Engineer: What is the target?

Analyst: A TlpA family protein disulfide reductase from Alphaproteobacteria.

Engineer: Where does our nanobody sit on it? Here are the sequences.

Target: MRFLTLAVLSLSLLITFDAQAKDFNSLKDSIRSYRNLSNKPMAPDVTFENVKGETVTLADFKGKTVLLNLWATWCPPCVKEMPDLNELARDFKDKNFVVLVIATGRQGRETPDGFLQKRGLTDVVSYLDPKQKLLKVMEISSLPVSFIIAPDGTLQGGVIGITEWTAPKAKAALEKVLAE

Starting nanobody: QVQLQESGGGLVAAGGSLRLSCAASGNKFRFSVMGWYRQAPGKERELVASIYKVGLENYADSVKGRFTISRDNAKNTVYLAMASLKPEDTAVYYCAAVSAGTVYSTTSWNVPYDYWGQGTQVTVSS

Predicted starting complex, target first:
């Protein structure tokens, strides 16, 4: 009796899962003043600083959905919006979502994070862009400005000026997109 | 010295189309925002559309779905494609721009434009 040794060729089936992209375009229907970016460009590859003065980039946040907010302590509408951004950060902390506030340019003697702490806004931490690199590379002339950045690092859309990020419709739309 | 020059205005029948162009001349200025405004006789100048260099677009409610703004950053040129034109769209259309070097604070999509064109007449007949 001859034993035929069947060599089992393990064919590794490469299953490519086409993960459904989040529908960030739907945010325009629920977030006042929000506009889509049709070209979905990669977020700019420039450096800014964390509160410790360490160099970071937007690429360090890949894998998360980011609300990027550019602000300054001298910008009254920026300051008006911060309580809303603080509430959003608190309420969405466990949803793979980051509220990334970056103070741009010079702020005076008070640090941007110290400014927020003094006002009881402790659920956001302000990063620093003293040379305004983000504003310059994006050629943005207004503050505040906000962008949604997808986990792949692409800009999805944004708001010029302020909106009510914690309005019930806005929060519901963000929760829906983040769960997708 | 920056000059904005509009072109492409004219007379068109209702339901027709026009394409406005606005070119900046005179130097190497870069604009963060370019836009179109219009003024009908006896009315205030009003926003039609604006476009940021980053690609964010803003439209007046009265033109959404009918008008499309675009820009060619290499030529410092902004365009307004106008479709399904109505007699109510009759106005002088102005090009406007704001320099990239000045940062302003705002609550909304309002823009403190630095430069304005001379205007081009659009007339939509019934």
């Amino acid at each position: 009796m001859r034993f035929l040794t069947l060599a089992v060729l393990s064919l590794s089936l490469l299953i490519t899962f086409d993960a459904q992209a989040k529908d960030f375009n739907s945010l325009k229907d629920s977030i006042r003043s929000y506009r889509n970016l049709s070209n979905k460009p990669m977020a700019p590859d420039v450096t800014f600083e964390n509160v410790k003065g360490e160099t970071v980039t937007l690429a360090d946040f890949k894998g998360k959905t980011v609300l990027l907010n550019l602000w300054a302590t001298w910008c009254p509408p920026c300051v008006k919006e911060m309580p809303d951004l603080n509430e959003l950060a608190r309420d969405f902390k466990d949803k793979n979502f980051v509220v990334l506030v970056i103070a741009t340019g010079r702020q005076g003697r008070e640090t941007p994070d110290g400014f927020l702490q003094k006002r009881g806004l402790t659920d956001v931490v302000s990063y620093l862009d003293p040379k305004q690199k983000l504003l310059k590379v994006m050629e943005i002339s207004s503050l505040p400005v906000s962008f949604i950045i997808a986990p792949d690092g692409t800009l999805q859309g944004g708001v010029i000026g302020i909106t009510e990020w914690t309005a019930p419709k806005a929060k519901a739309a963000l929760e829906k997109v983040l769960a997708e | 010295q920056v000059q904005l020059q509009e072109s492409g205005g004219g007379l068109v029948a209702a339901g027709g189309s026009l394409r406005l162009s606005c070119a900046a001349s005179g130097n190497k200025f870069r604009f963060s925002v370019m836009g179109w405004y219009r003024q009908a006789p006896g009315k205030e100048r009003e926003l039609v559309a604006s476009i940021y260099k980053v690609g964010l677009e803003n439209y007046a409610d009265s033109v959404k779905g009918r008008f499309t703004i675009s820009r060619d950053n290499a030529k410092n040129t902004v365009y307004l494609a106008m479709a399904s034109l109505k007699p109510e769209d009759t106005a002088v259309y102005y090009c406007a721009a704001v320099s990239a070097g000045t940062v302003y604070s705002t609550t909304s999509w309002n823009v403190p434009y630095d430069y304005w064109g001379q205007g081009t007449q659009v007339t939509v007949s019934s």

Analyst: Around the target's E139–L143 loop, between W74–P77 and a patch including R35, F147 and I160. Numbering runs sequentially along each chain. Structures and binding outcomes alike are computed, not measured. Each candidate makes swaps in the template, the best nanobody so far.

Engineer: What does S32N/Y104F do?

Analyst: It is a predicted loss. In CDR1, N32 keeps serine's hydrogen bond to target S141, and in CDR3, F104 keeps tyrosine's contacts. However, binder S99 loses its backbone bond to target S141, which may contribute.

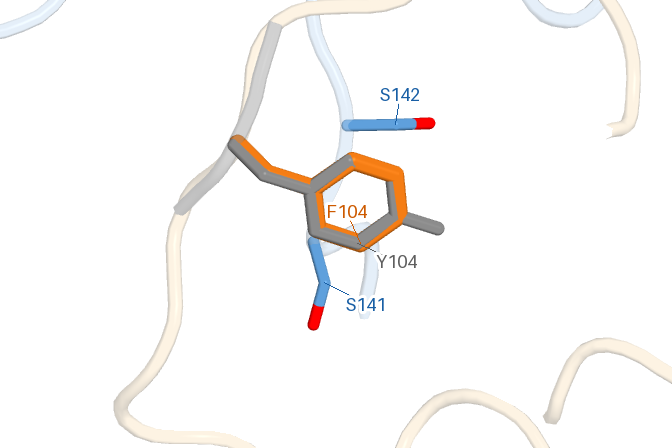
Y104F beside target S141 and S142, with the old side chain gray, the new one orange and target residues blue. These views use one predicted model apiece and draw its polar contacts as dashes; the text goes by what most predictions agree on, which may be fewer bonds.

Engineer: And Y104K/T106V?

Analyst: A predicted gain, making this the template. Both CDR3 positions keep their backbone bonds to the target loop. K104 gives up tyrosine's packing, so that ring seems dispensable, while V106, with a methyl replacing a hydroxyl, settles against target S142. Binder Y52 gains a hydrogen bond to that serine, though binder T102 and S99 lose theirs to target S141.

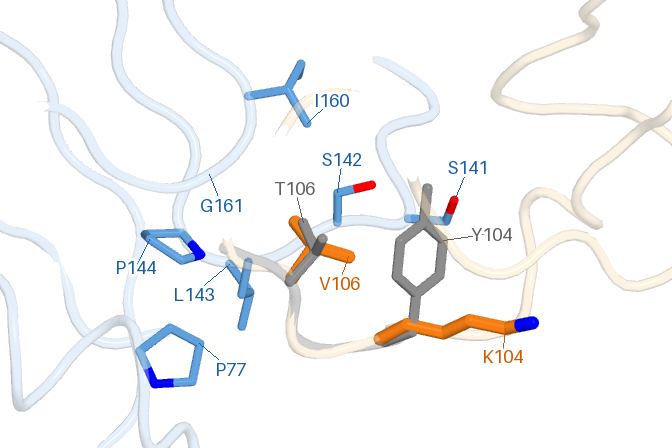
T106V and Y104K near target S141–P144.

Engineer: How does S105Y/V106D fare?

Analyst: It is expected to be a much weaker binder. Y105 extends from target P77 across W74–P76, and D106 reaches target I160 and G161. Despite the added contact, putting a carboxylate against nonpolar surface may cost too much in lost water interactions.

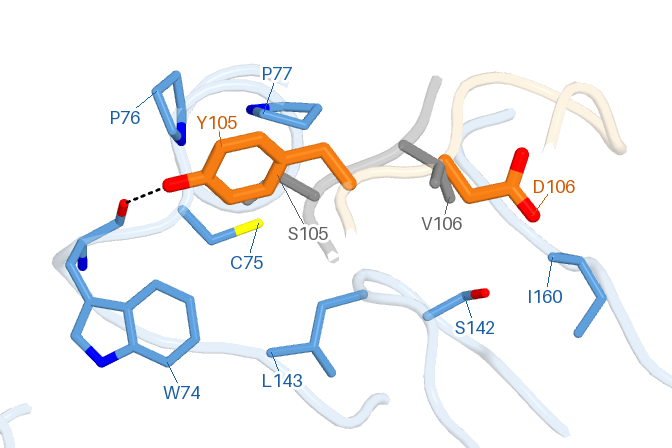
V106D and S105Y among target W74–P77, S142 and I160.

Engineer: What about G55S/A100P?

Analyst: A large predicted loss, with no reliable binding arrangement. G55 in CDR2 only grazes target L37, and A100 in CDR3 skims target E139 and S141. Both swaps restrict the backbone, so loop shape may be responsible.

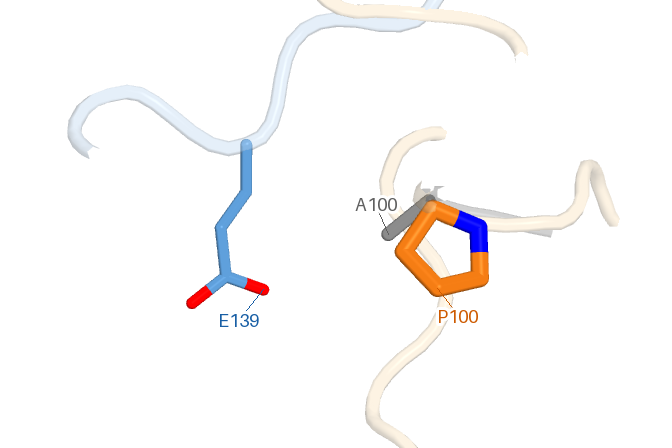
A100P near target E139, overlaid on the template's pose.

Engineer: Does G55P/L56I change things?

Analyst: It is predicted to diminish binding sharply, leaving the placement uncertain. The template's L56 nestles among target R35, L37, F147, G157 and I160. Isoleucine branches closer to the backbone and may fit poorly, or proline may distort the CDR2 turn.

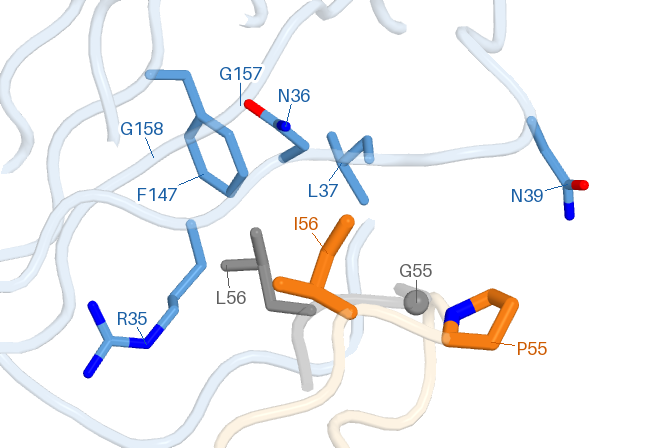
L56I and G55P near target L37 and F147, overlaid on the template's pose.

Engineer: And V54T/L56H?

Analyst: This is expected to reduce affinity greatly, and no dependable complex emerges. V54 and L56 both rest against target F147. The replacements are more polar, which plausibly suits that greasy patch badly.

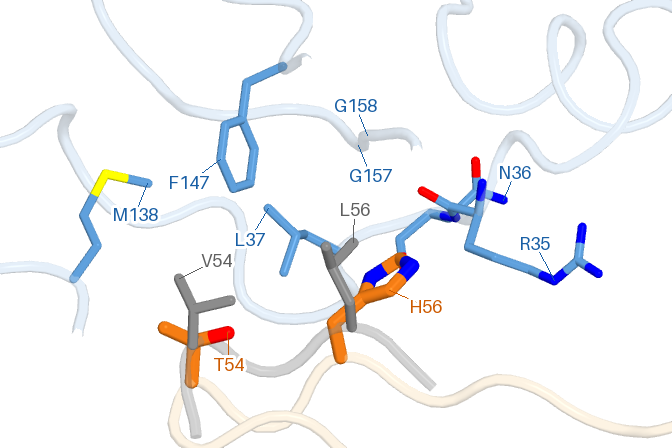
L56H and V54T near target M138 and F147, overlaid on the template's pose.

Engineer: What comes of Y52F/V98R?

Analyst: It is predicted to boost binding and becomes the template. In CDR2, F52 stays against target I160 without tyrosine's bond to target S142. In CDR3, V98 hardly reaches target S141, whereas the longer R98 lies against it and forms a hydrogen bond. That may outweigh the lost bond, though neither swap appears alone.

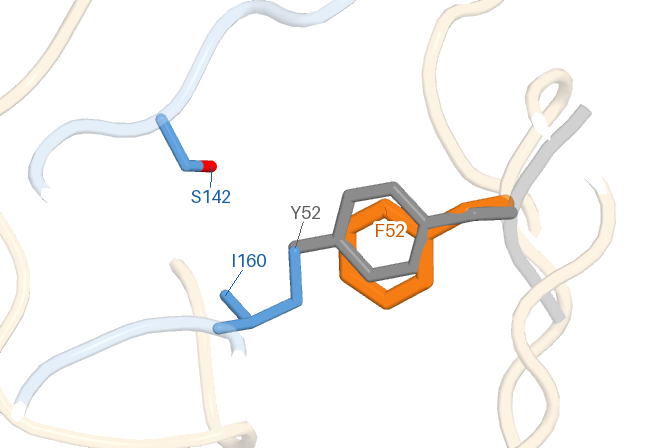
Y52F beside target S142 and I160.

Engineer: How about V103W/K104L?

Analyst: Expect a much weaker binder. The pose shifts: W103 leaves valine's place among target L135, S141 and L143 for target K136. L104 takes over that place but loses lysine's backbone pairing with the target loop. Tryptophan may be too bulky, pushing CDR3 out of register.

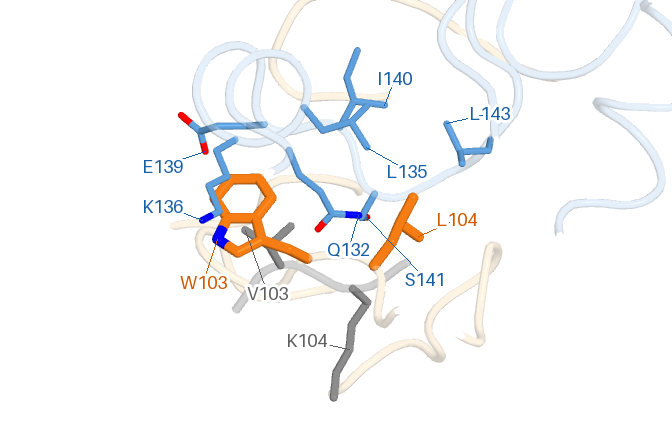
K104L and V103W near target L135, K136 and L143, with the old binder overlaid on the new pose.

Engineer: What happens with R30G/G55L/S105T?

Analyst: The predicted loss is large. G30 drops arginine's light CDR1 contact with target E139, L55 merely brushes target L37 and N39, and T105 adds target W74. Binder V54 and L56 lose touch with target F147 and I160 respectively, suggesting that replacing glycine unsettles CDR2.

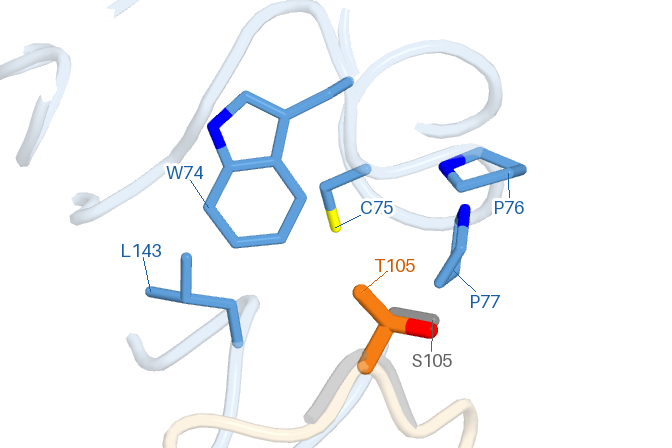
S105T beside target W74–P77 and L143.

Engineer: And R30W/G55T?

Analyst: It is predicted to diminish binding severely, with no trustworthy placement. Tryptophan removes a positive charge near target E139, and threonine stiffens the turn near target L37. Every G55 replacement so far fares badly, but always alongside other swaps.

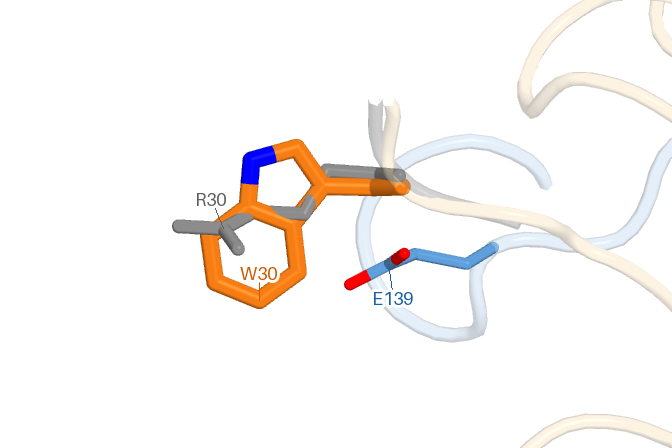
R30W near target E139, overlaid on the template's pose.

Engineer: What does R98I/S108K bring?

Analyst: A large predicted loss. Isoleucine cannot supply arginine's hydrogen bond to target S141. K108, like serine, only skirts target I160 and G161, while neighboring binder W109 loses contact with target V159. Either change could matter.

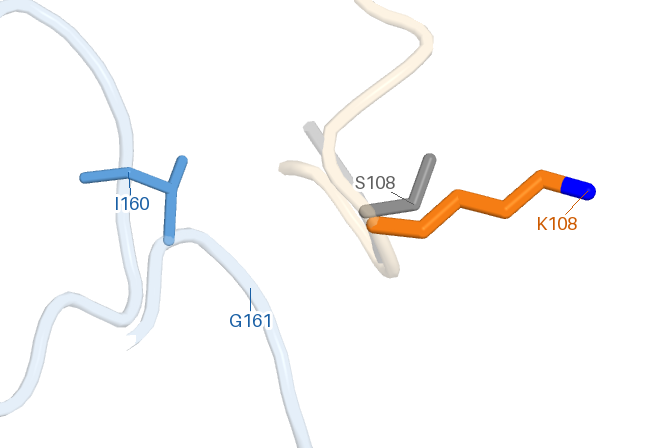
S108K near target I160 and G161.

Engineer: And S32T/T107L?

Analyst: Affinity is expected to fall steeply, and the binding mode is unresolved. The template's S32 hydrogen-bonds to target S141, while T107 touches target P77 and pairs backbones with target I162. Larger side chains may crowd these spots.

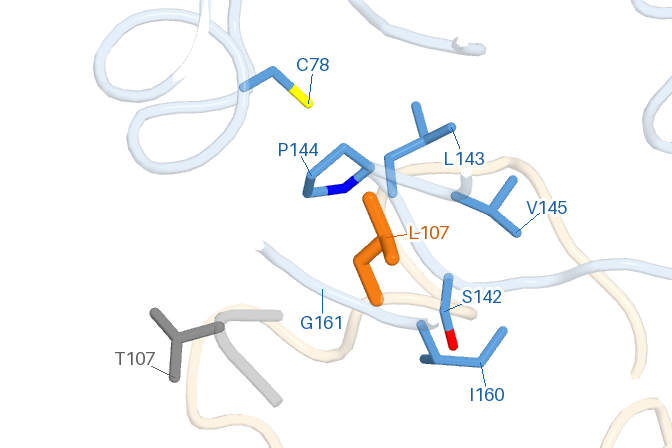
T107L near target P144, I160 and G161, overlaid on the template's pose.

Engineer: Where does V106F/W109D land?

Analyst: It is expected to be a far weaker binder. F106 loses valine's backbone pairing with target L143, bonding to target S142 instead. The template's W109 covers target R35, V159 and I160 and hydrogen-bonds to the backbone of target S33. Small, charged D109 holds no lasting contact, so CDR3 probably loses an anchor.

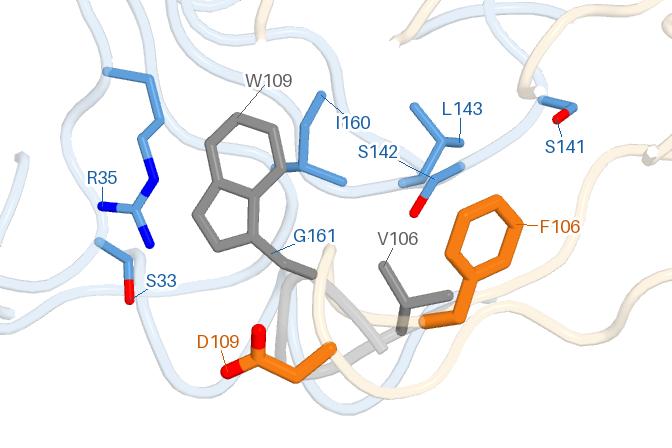
V106F and W109D near target R35, S142, L143 and I160.

Engineer: What about E57I/A100V/V103I?

Analyst: This is expected to enhance affinity, and it becomes the template. V100 rests against target E139, which alanine only skims. I103 keeps valine's contacts and also reaches target W74, perhaps filling that hydrophobic space better. In CDR2, I57 remains as marginal to target R35 as glutamate is. Their individual shares are unknown.

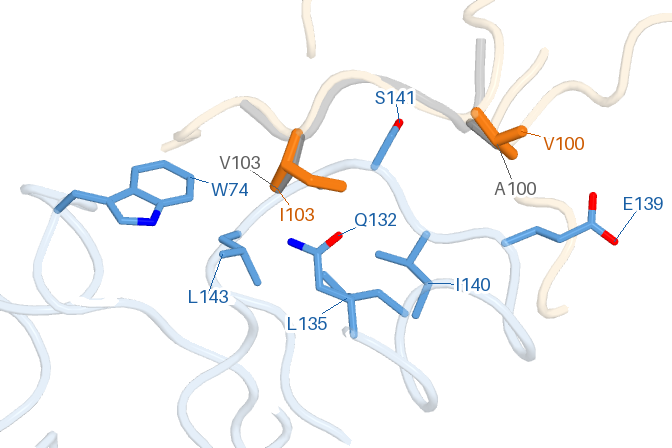
V103I and A100V near target W74, L135 and E139.

Engineer: And S99P/S105A?

Analyst: Predicted binding is essentially unchanged, so the template stays. P99, like serine, scarcely meets target S141. A105 keeps target P77 and adds C75, while binder R30 loses its packing against target E139. Neither serine hydroxyl seems essential.

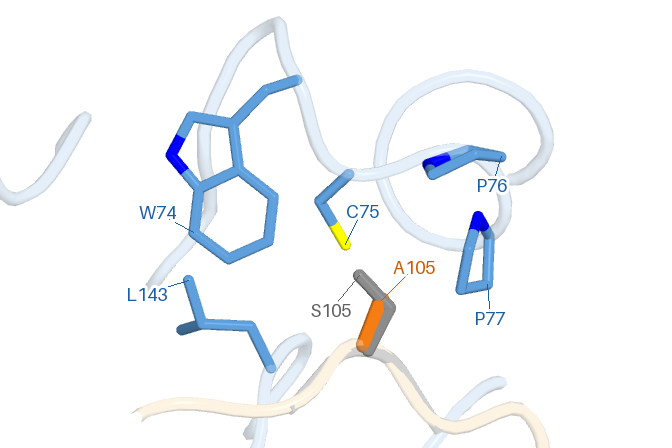
S105A beside target W74–P77 and L143.

Engineer: How does V100R/S105R compare?

Analyst: It is a predicted loss. R100 touches target E139 as valine does, without a salt bridge. R105 adds target W74 and C75, including a hydrogen bond, but binder T107 loses contact with target P77. The long side chain may displace its neighbor.

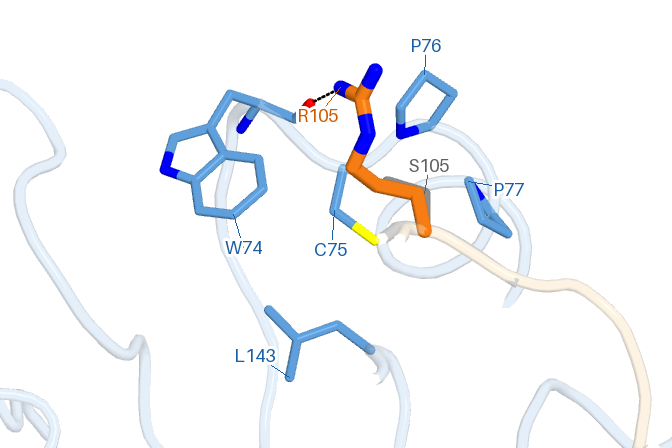
S105R beside target W74–P77 and L143.

Engineer: Which design is best overall?

Analyst: The one carrying Y52F/E57I/V98R/A100V/V103I/Y104K/T106V, a large predicted gain over the start, with a confidently modelled interface.

Final nanobody: QVQLQESGGGLVAAGGSLRLSCAASGNKFRFSVMGWYRQAPGKERELVASIFKVGLINYADSVKGRFTISRDNAKNTVYLAMASLKPEDTAVYYCAARSVGTIKSVTSWNVPYDYWGQGTQVTVSS

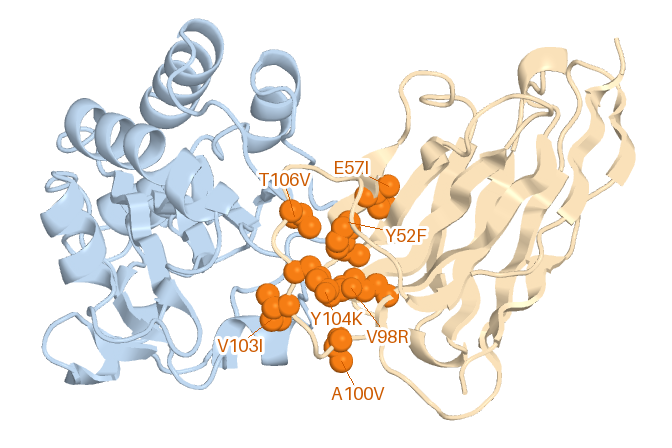
The whole final complex, target pale blue and binder pale orange, with side chains that differ from the start as orange spheres.

Engineer: So what does this target want?

Analyst: The predictions favor a CDR3 whose backbone pairs with target S141, L143 and I162 through binder positions 104, 106 and 107. Around that, they favor medium aliphatic side chains at binder 103 and 106, a small one at 105, and tryptophan at 109 over target V159 and I160.

Nonpolar F52, V54 and L56 in CDR2 cover the target's F147 and I160 patch, apparently helped by glycine at 55. Binder S32 and R98 offer hydrogen bonds to target S141, while binder R30 and K53 form salt bridges with target E139.

The predictions disfavor bulky residues at binder 103 and 105–107, polar ones at 54 and 56, acids at 106 and 109, and replacing G55. Since the swaps come in groups, these single-position preferences remain inferences.